# Fitting a helical minibinder to ribosomal protein eS27

An exposed phenylalanine sits on a strand of the small ribosomal subunit protein eS27 from Dictyostelium discoideum, with another phenylalanine and polar loops nearby. This surface is the target of a 92-residue minibinder. All structures and outcomes here are computed predictions, not measurements.

Target sequence: MAKERGDLLFPSIESEKRKHKLKRLVQAPNSFFMDINCHGCRTITTVFSHAQNVVICSSCSTVIAQPTGGRARITAGCRLRQKSD

Starting binder: PAQMLIQIAQFILMMGPLIPKKIRREAKRLKRELQKGPPSPKTLRRIARRLLRIIRKVIRRVKKLGRKRILRQLRIAKRLARRVLRQIERHS

Predicted structure:
Amino acid sequence: MAKERGDLLFPSIESEKRKHKLKRLVQAPNSFFMDINCHGCRTITTVFSHAQNVVICSSCSTVIAQPTGGRARITAGCRLRQKSD
Amino acid sequence: PAQMLIQIAQFILMMGPLIPKKIRREAKRLKRELQKGPPSPKTLRRIARRLLRIIRKVIRRVKKLGRKRILRQLRIAKRLARRVLRQIERHS
């Protein structure tokens, strides 16, 4: 009597390989927009979490975020709050 | 204003294959336009309107996929683009 349970796991594994391929193609990074309170002038600037360019404060032109290839690095002393609705 | 529009374009492009290739190419072109130098107010207005159109199309697509976190960030991006457009129109 053959172990059909092993065959069921085999098709599931093959289906999982295809799901991983689609998952890789359609899965976006967990990115978001956030509000940063400038440490100098306290003006709030909205910054994309994965900004690829230097982000400056609109009021005093200080650097508030720098790109890293992944999440942007927020300048020390700035306060941040994740942007809600 | 150019800084915010560049970030919106970056967000759209990070969604990758969730977005049709034609739309990804348009977002990349608009981003390059913004990065070439200080854009005129007319250029900023045109780009902001085009990004809004892209965001609306992407929202419809993502809504059908049931991706709530991405949809929430798309709605935030839509509001940010509208705000930039209002700021540009006030100074026109």
């Amino acid at each position: 009597m053959a172990k059909e349970r092993g065959d069921l796991l085999f098709p599931s594994i093959e289906s999982e390989k295809r799901k991983h391929k689609l998952k890789r193609l359609v899965q976006a990074p967990n990115s978001f927009f956030m509000d940063i309170n400038c440490h100098g002038c306290r003006t709030i600037t909205t910054v994309f979490s994965h900004a690829q360019n230097v982000v400056i404060c609109s009021s005093c032109s200080t650097v508030i975020a720098q790109p890293t290839g992944g999440r942007a690095r927020i300048t020390a002393g700035c306060r941040l709050r994740q942007k809600s609705d | 204003p150019a800084q915010m529009l560049i970030q919106i374009a970056q967000f759209i492009l990070m969604m990758g294959p969730l977005i049709p290739k034609k739309i990804r190419r348009e977002a990349k072109r608009l981003k390059r336009e913004l990065q070439k130098g200080p854009p005129s107010p007319k250029t900023l207005r045109r780009i902001a309107r085009r990004l809004l159109r892209i965001i609306r199309k992407v929202i419809r697509r993502v809504k059908k996929l049931g991706r709530k976190r991405i949809l929430r960030q798309l709605r935030i991006a839509k509001r940010l683009a509208r705000r930039v457009l209002r700021q540009i129109e006030r100074h026109s």

Binder helix 1 covers that ring, target Phe48, while helix 4 rests on target Phe33. Residues belong to the binder unless labelled as the target's. Each candidate makes swaps in the template, the best design so far.

## Around the target's aromatic rings

In the model, Lys31Leu with Ala77Phe renders the binder far less sticky, leaving no reliable pose. Lys31, on helix 2, only grazes target Gln52, whereas Ala77 sits against target Phe33. A ring may not fit there, though neither swap is tested alone.

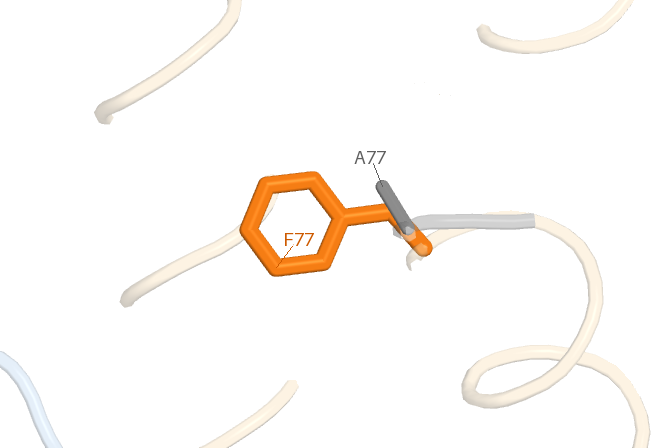
Ala77Phe, with the old binder overlaid on the new pose: old side chain gray, new orange, and no target residue (blue elsewhere) near enough to draw. Each close-up shows one of several predicted models, with close polar atoms joined by dashes; the discussion ignores those that don't recur across predictions.

Combining Gln7Ile, Gln10Ser, Phe11Leu and Leu80Gly appears to impair predicted binding severely, and no convincing complex forms. In the template, both glutamines hydrogen-bond to target backbone, Phe11 bridges target Phe33 and Phe48, and Leu80 touches target Phe33 and Thr46. The swaps probably strip away polar and hydrophobic anchors together.

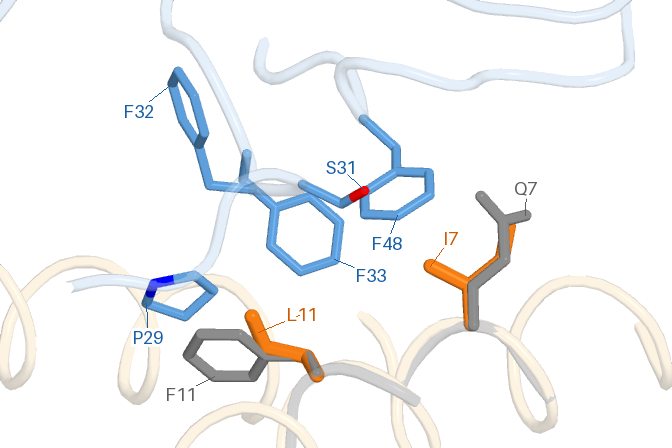
Gln7Ile and Phe11Leu near target Phe33 and Phe48, with the old binder overlaid on the new pose.

From what the model says, Ile8Leu with Gln73Trp likely diminishes binding. Leu8 reaches target Phe33, and Trp73 spreads onto target Gln82 and Lys83. However, Gln73's hydrogen bond to the target Phe33 backbone disappears, and Ile76 and Ala77 leave that residue, suggesting that added bulk unseats helix 4.

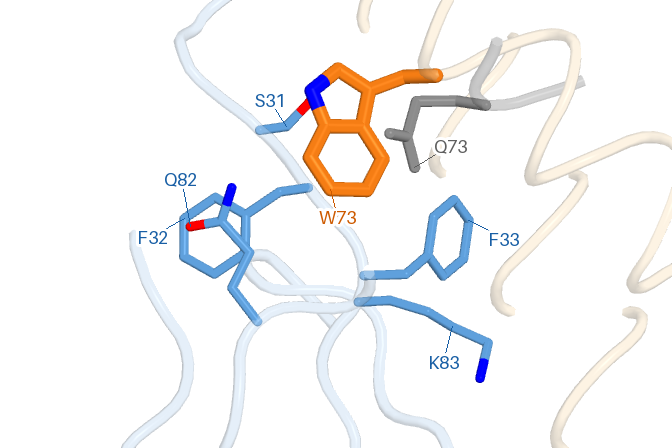
Gln73Trp beside target Phe32, Phe33, Gln82 and Lys83.

## Helix 1 and the target's polar loop

Met4Phe with Ile6Leu leaves the modelled binder about as sticky as before. Position 4 shifts from target Thr46 to Thr45, and Leu6 settles against target Asn53. Losses elsewhere, including Gln35's hydrogen bond to that asparagine, may offset the new packing.

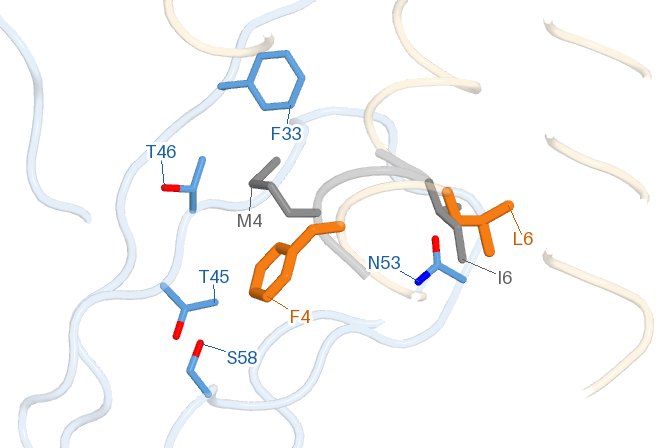
Met4Phe and Ile6Leu near target Thr45, Thr46 and Asn53.

Gln10Glu with Gln73Glu appears to have little effect on predicted binding. Glutamate has nearly glutamine's shape and still accepts hydrogen bonds, which may explain why those to target Gln52, Asn53 and Phe33 survive.

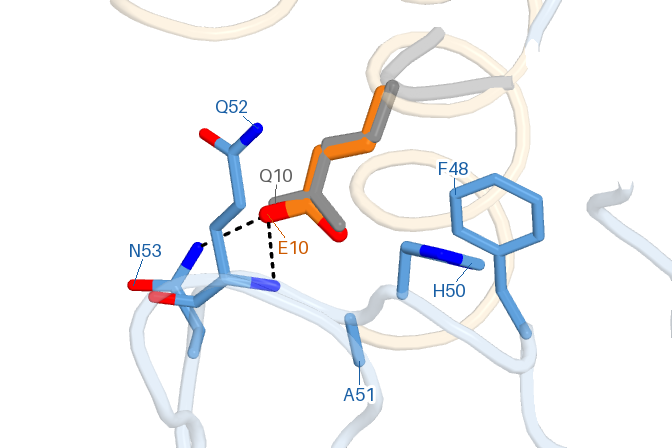
Gln10Glu beside target Phe48, Gln52 and Asn53.

According to the model, Gln10Asp, Lys21Ala, Lys64Arg and Gln73Glu likely leave binding unchanged. The shorter Asp10 loses target Asn53 but keeps target Phe48 and the bond to the target Gln52 backbone. Glu73 preserves glutamine's contacts, and positions 21 and 64 make no lasting ones.

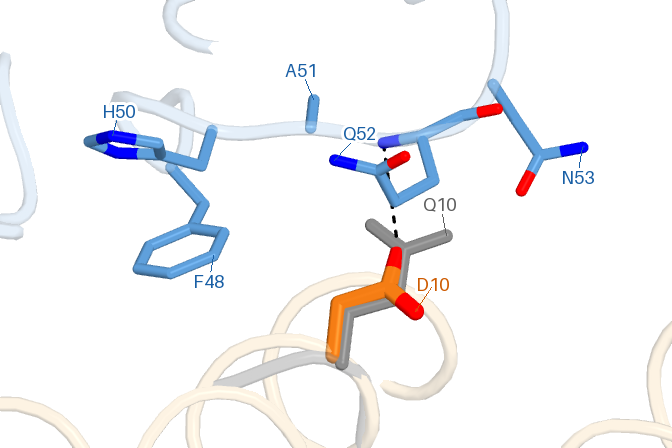
Gln10Asp beside target Phe48, Gln52 and Asn53.

Ile8Trp with Gln10Ser renders the binder far less sticky in the prediction, with no dependable pose. Ile8 only brushes target Phe33, so tryptophan may crowd that spot, while serine may be too short for Gln10's hydrogen bonds. The starting design remains the template.

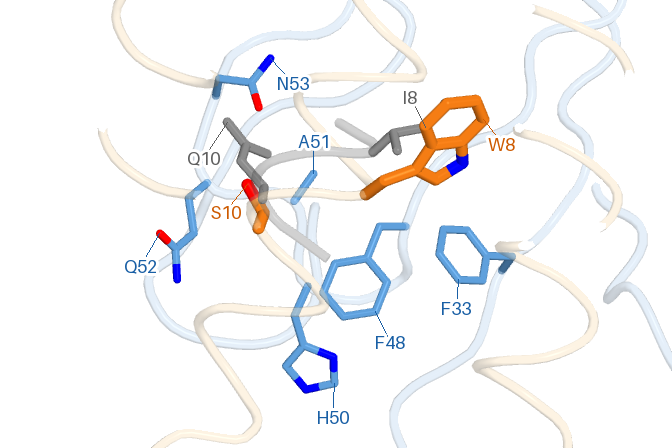
Gln10Ser and Ile8Trp near target Phe33, Phe48 and Gln52.

## Helix 4 and the neighboring core

Arg69His with Arg83Asp appears to improve predicted binding, and this candidate becomes the template. Arg69 has no stable partner, whereas His69 hydrogen-bonds to the target Ser31 backbone. Asp83 makes no lasting contact but removes a positive charge beside target Lys83. Either could help, despite the loss of Arg72's salt bridge to target Asp85.

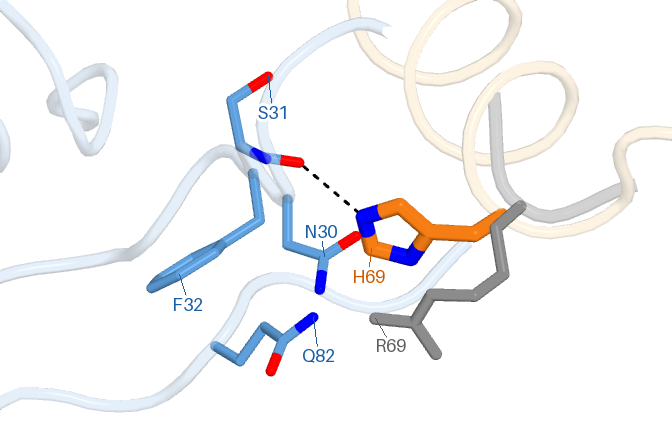
Arg69His beside target Asn30, Ser31 and Phe32.

From what the model says, Phe11Trp with Met14Leu likely weakens binding. Trp11 keeps target Phe33 and Phe48 and adds a hydrogen bond to target Ser31, while Leu14 trades target Pro29 for Gln27. These contacts do not explain the decline.

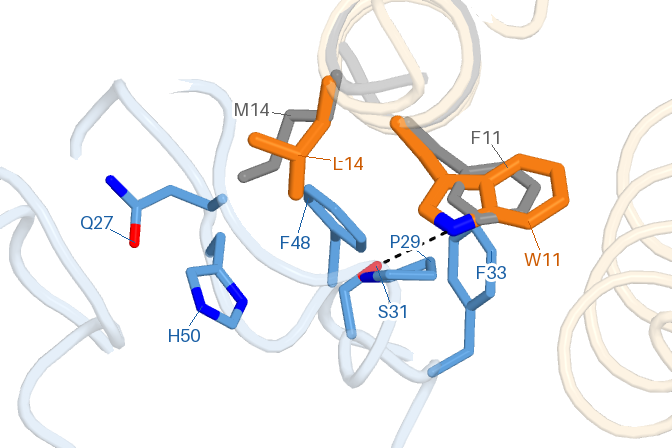
Met14Leu and Phe11Trp among target Gln27, Pro29, Ser31, Phe33 and Phe48.

Gln10Leu with Arg79Ser makes the modelled binder less sticky. Leucine still lies against target Phe48, but its side chain cannot hydrogen-bond to target Gln52 or Asn53. Ser79 also gives up arginine's bond to the target Ser84 backbone, so lost polar contacts are a plausible cause.

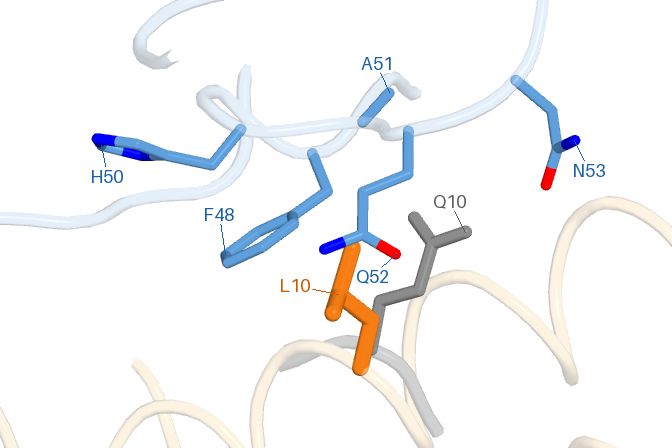
Gln10Leu beside target Phe48, Gln52 and Asn53.

Together, Gln7Phe, Gln10Ser, His69Gln and Gln73Tyr appear to impair predicted binding drastically, and the binder finds no trustworthy placement. The replaced residues all bond to target backbone, at Phe48, Gln52, Ser31 and Phe33 respectively. Such bonds need precise geometry, which the replacements probably disrupt.

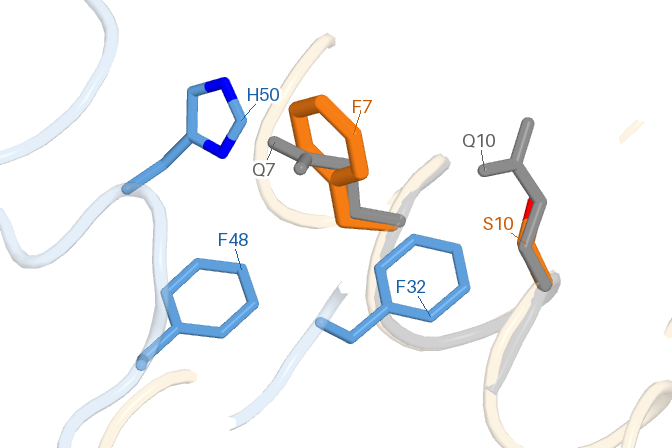
Gln7Phe and Gln10Ser near target Phe32, Phe48 and His50, with the old binder overlaid on the new pose.

## Along helix 1 to the target's proline loop

The model indicates that Met4Leu with Met15Leu likely enhances binding, and both join the template. Leu4 keeps target Thr46 but releases target Phe33, which Ile8 now meets. Position 15 has no persistent contact before or after. Leucine, less flexible than methionine, may steady helix 1, but the contacts give no clear answer.

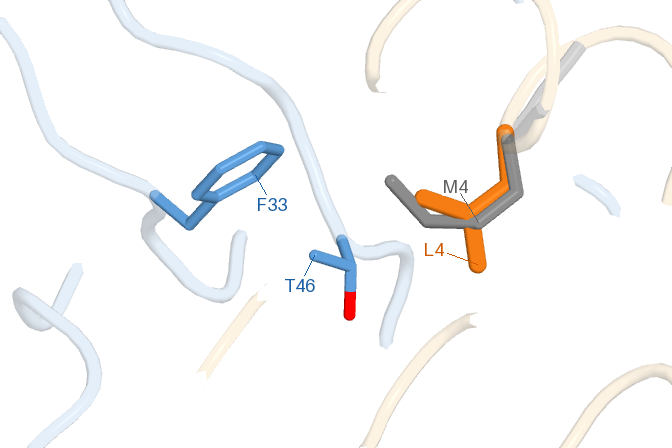
Met4Leu beside target Phe33 and Thr46.

Gln10Asp with Met14Asp renders the modelled binder no more or less sticky, so the template stands. Asp10 again loses target Asn53, which Lys31 picks up. Asp14 stays on target Phe48 and exchanges packing against target Pro29 and His50 for a hydrogen bond to target Ser31, apparently an even trade.

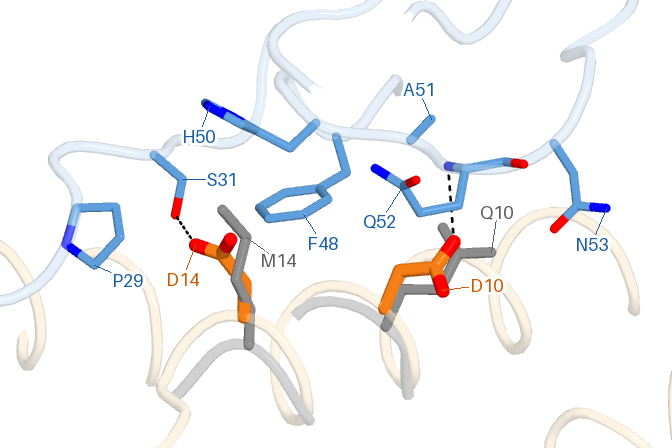
Gln10Asp and Met14Asp near target Ser31, Phe48 and Asn53.

Pro1Gly, Gln10Asp, Met14Asp and Ile70Asn together appear to improve predicted binding, and all are carried forward. The aspartates repeat their neutral exchange, which points to the other swaps. Position 1 stays clear of the target, but Asn70 on helix 4 bonds to the target Pro29 backbone, which isoleucine's side chain cannot do. It is the likelier contributor.

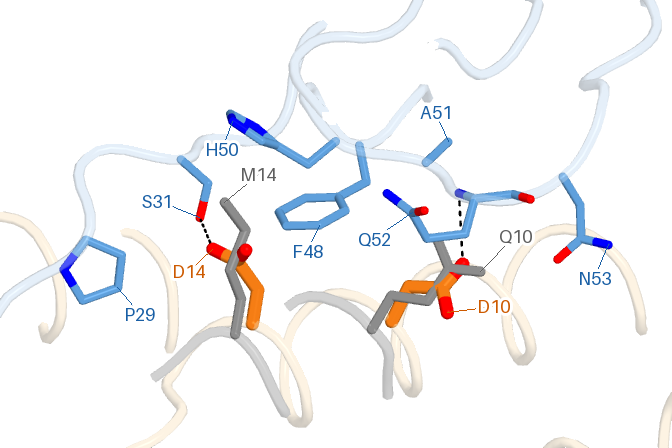
Gln10Asp and Met14Asp near target Pro29, Ser31, Phe48 and Gln52.

## The rim of the interface

By the model's account, Lys28Arg, Lys57Arg, Arg67Glu and His69Arg likely diminish binding. Positions 28 and 57 lie outside the interface. Loop residue 67 loosens its hold on target Ala28, and Arg69 bonds to target Asn30 but loses target Ser31. Asn70 and Arg79 also lose their bonds to target backbone, which may add to the cost.

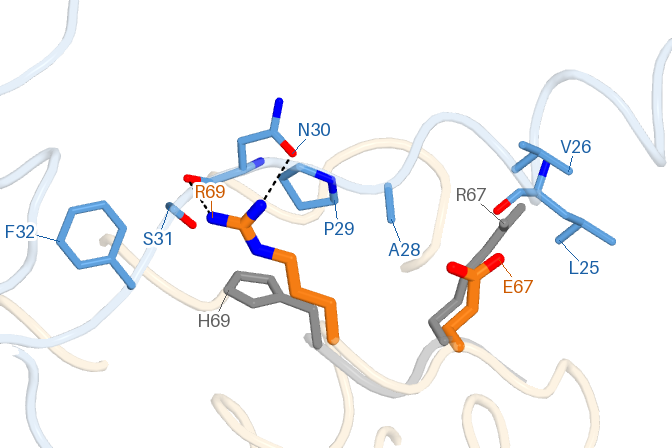
His69Arg and Arg67Glu near target Ala28, Asn30 and Ser31.

Ile8Ser, Leu15Trp, Arg75Lys and Arg79Gln render the binder far less sticky in the model. Trp15 gains packing against target Pro29, but positions 8, 75 and 79 lose touch with target Phe33, Asp85 and Ser84 respectively. Leu4 also leaves target Thr46. The new packing seemingly cannot repay such scattered losses.

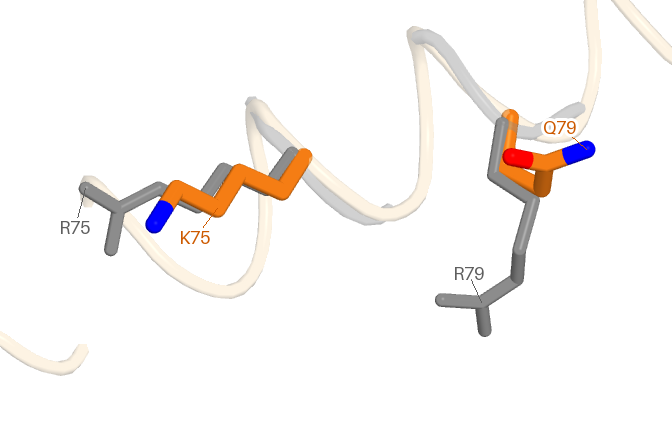
Arg79Gln and Arg75Lys, with the old binder overlaid on the new pose and no target residue near enough to draw.

Asp14His, Lys64Arg, Arg67Glu and Gln73Glu appear to impair predicted binding. Glu67 gains a salt bridge to target Arg24, Arg64's backbone bonds to target Lys17, and Glu73 keeps glutamine's contacts. Yet His14 drops the hydrogen bond to target Ser31, and Asn70 and Arg79 again lose theirs, perhaps outweighing the peripheral gains.

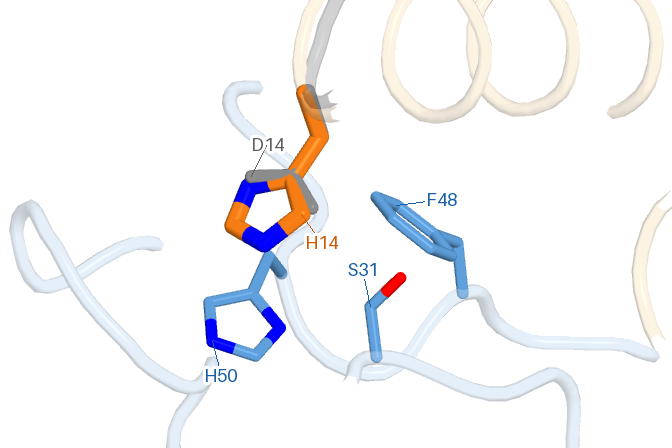
Asp14His near target Ser31, Phe48 and His50, with the old binder overlaid on the new pose.

## The whole interface

The best design carries Pro1Gly, Met4Leu, Gln10Asp, Met14Asp, Met15Leu, Arg69His, Ile70Asn and Arg83Asp. It is predicted to bind far better than the start, with a confidently modelled interface.

Final binder: GAQLLIQIADFILDLGPLIPKKIRREAKRLKRELQKGPPSPKTLRRIARRLLRIIRKVIRRVKKLGRKHNLRQLRIAKRLARDVLRQIERHS

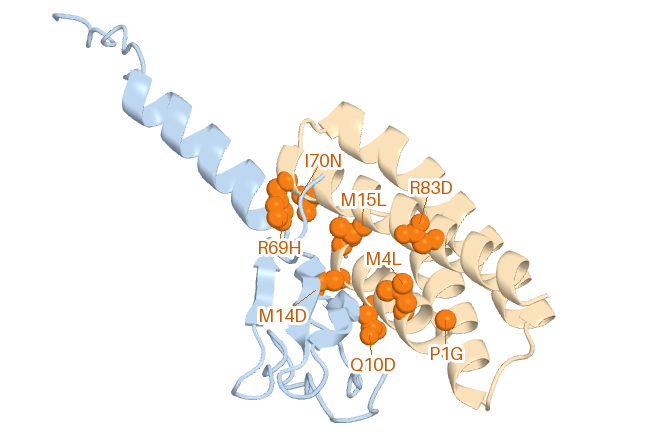
The final complex, with the target pale blue, the binder pale orange and side chains that differ from the start as orange spheres.

The predictions favor a snug hydrophobic center: Phe11 across target Phe33 and Phe48, Ile76, a small Ala77 and Leu80 around target Phe33, and Leu4 on target Thr46. Around it, they favor polar residues that reach target backbone, namely Gln3, Gln7, His69, Asn70 and Arg79. Glutamine, glutamate or aspartate serves at position 10, glutamine or glutamate at 73, and methionine or aspartate at 14.

Because the swaps come in groups, the warnings are inferences. The predictions argue against large rings at positions 7, 8, 73 and 77, serine or leucine at 10, glutamate at 67, and a positive charge at 83. Above all, they discourage trading hydrogen bonds to the target's backbone for extra bulk or peripheral contacts.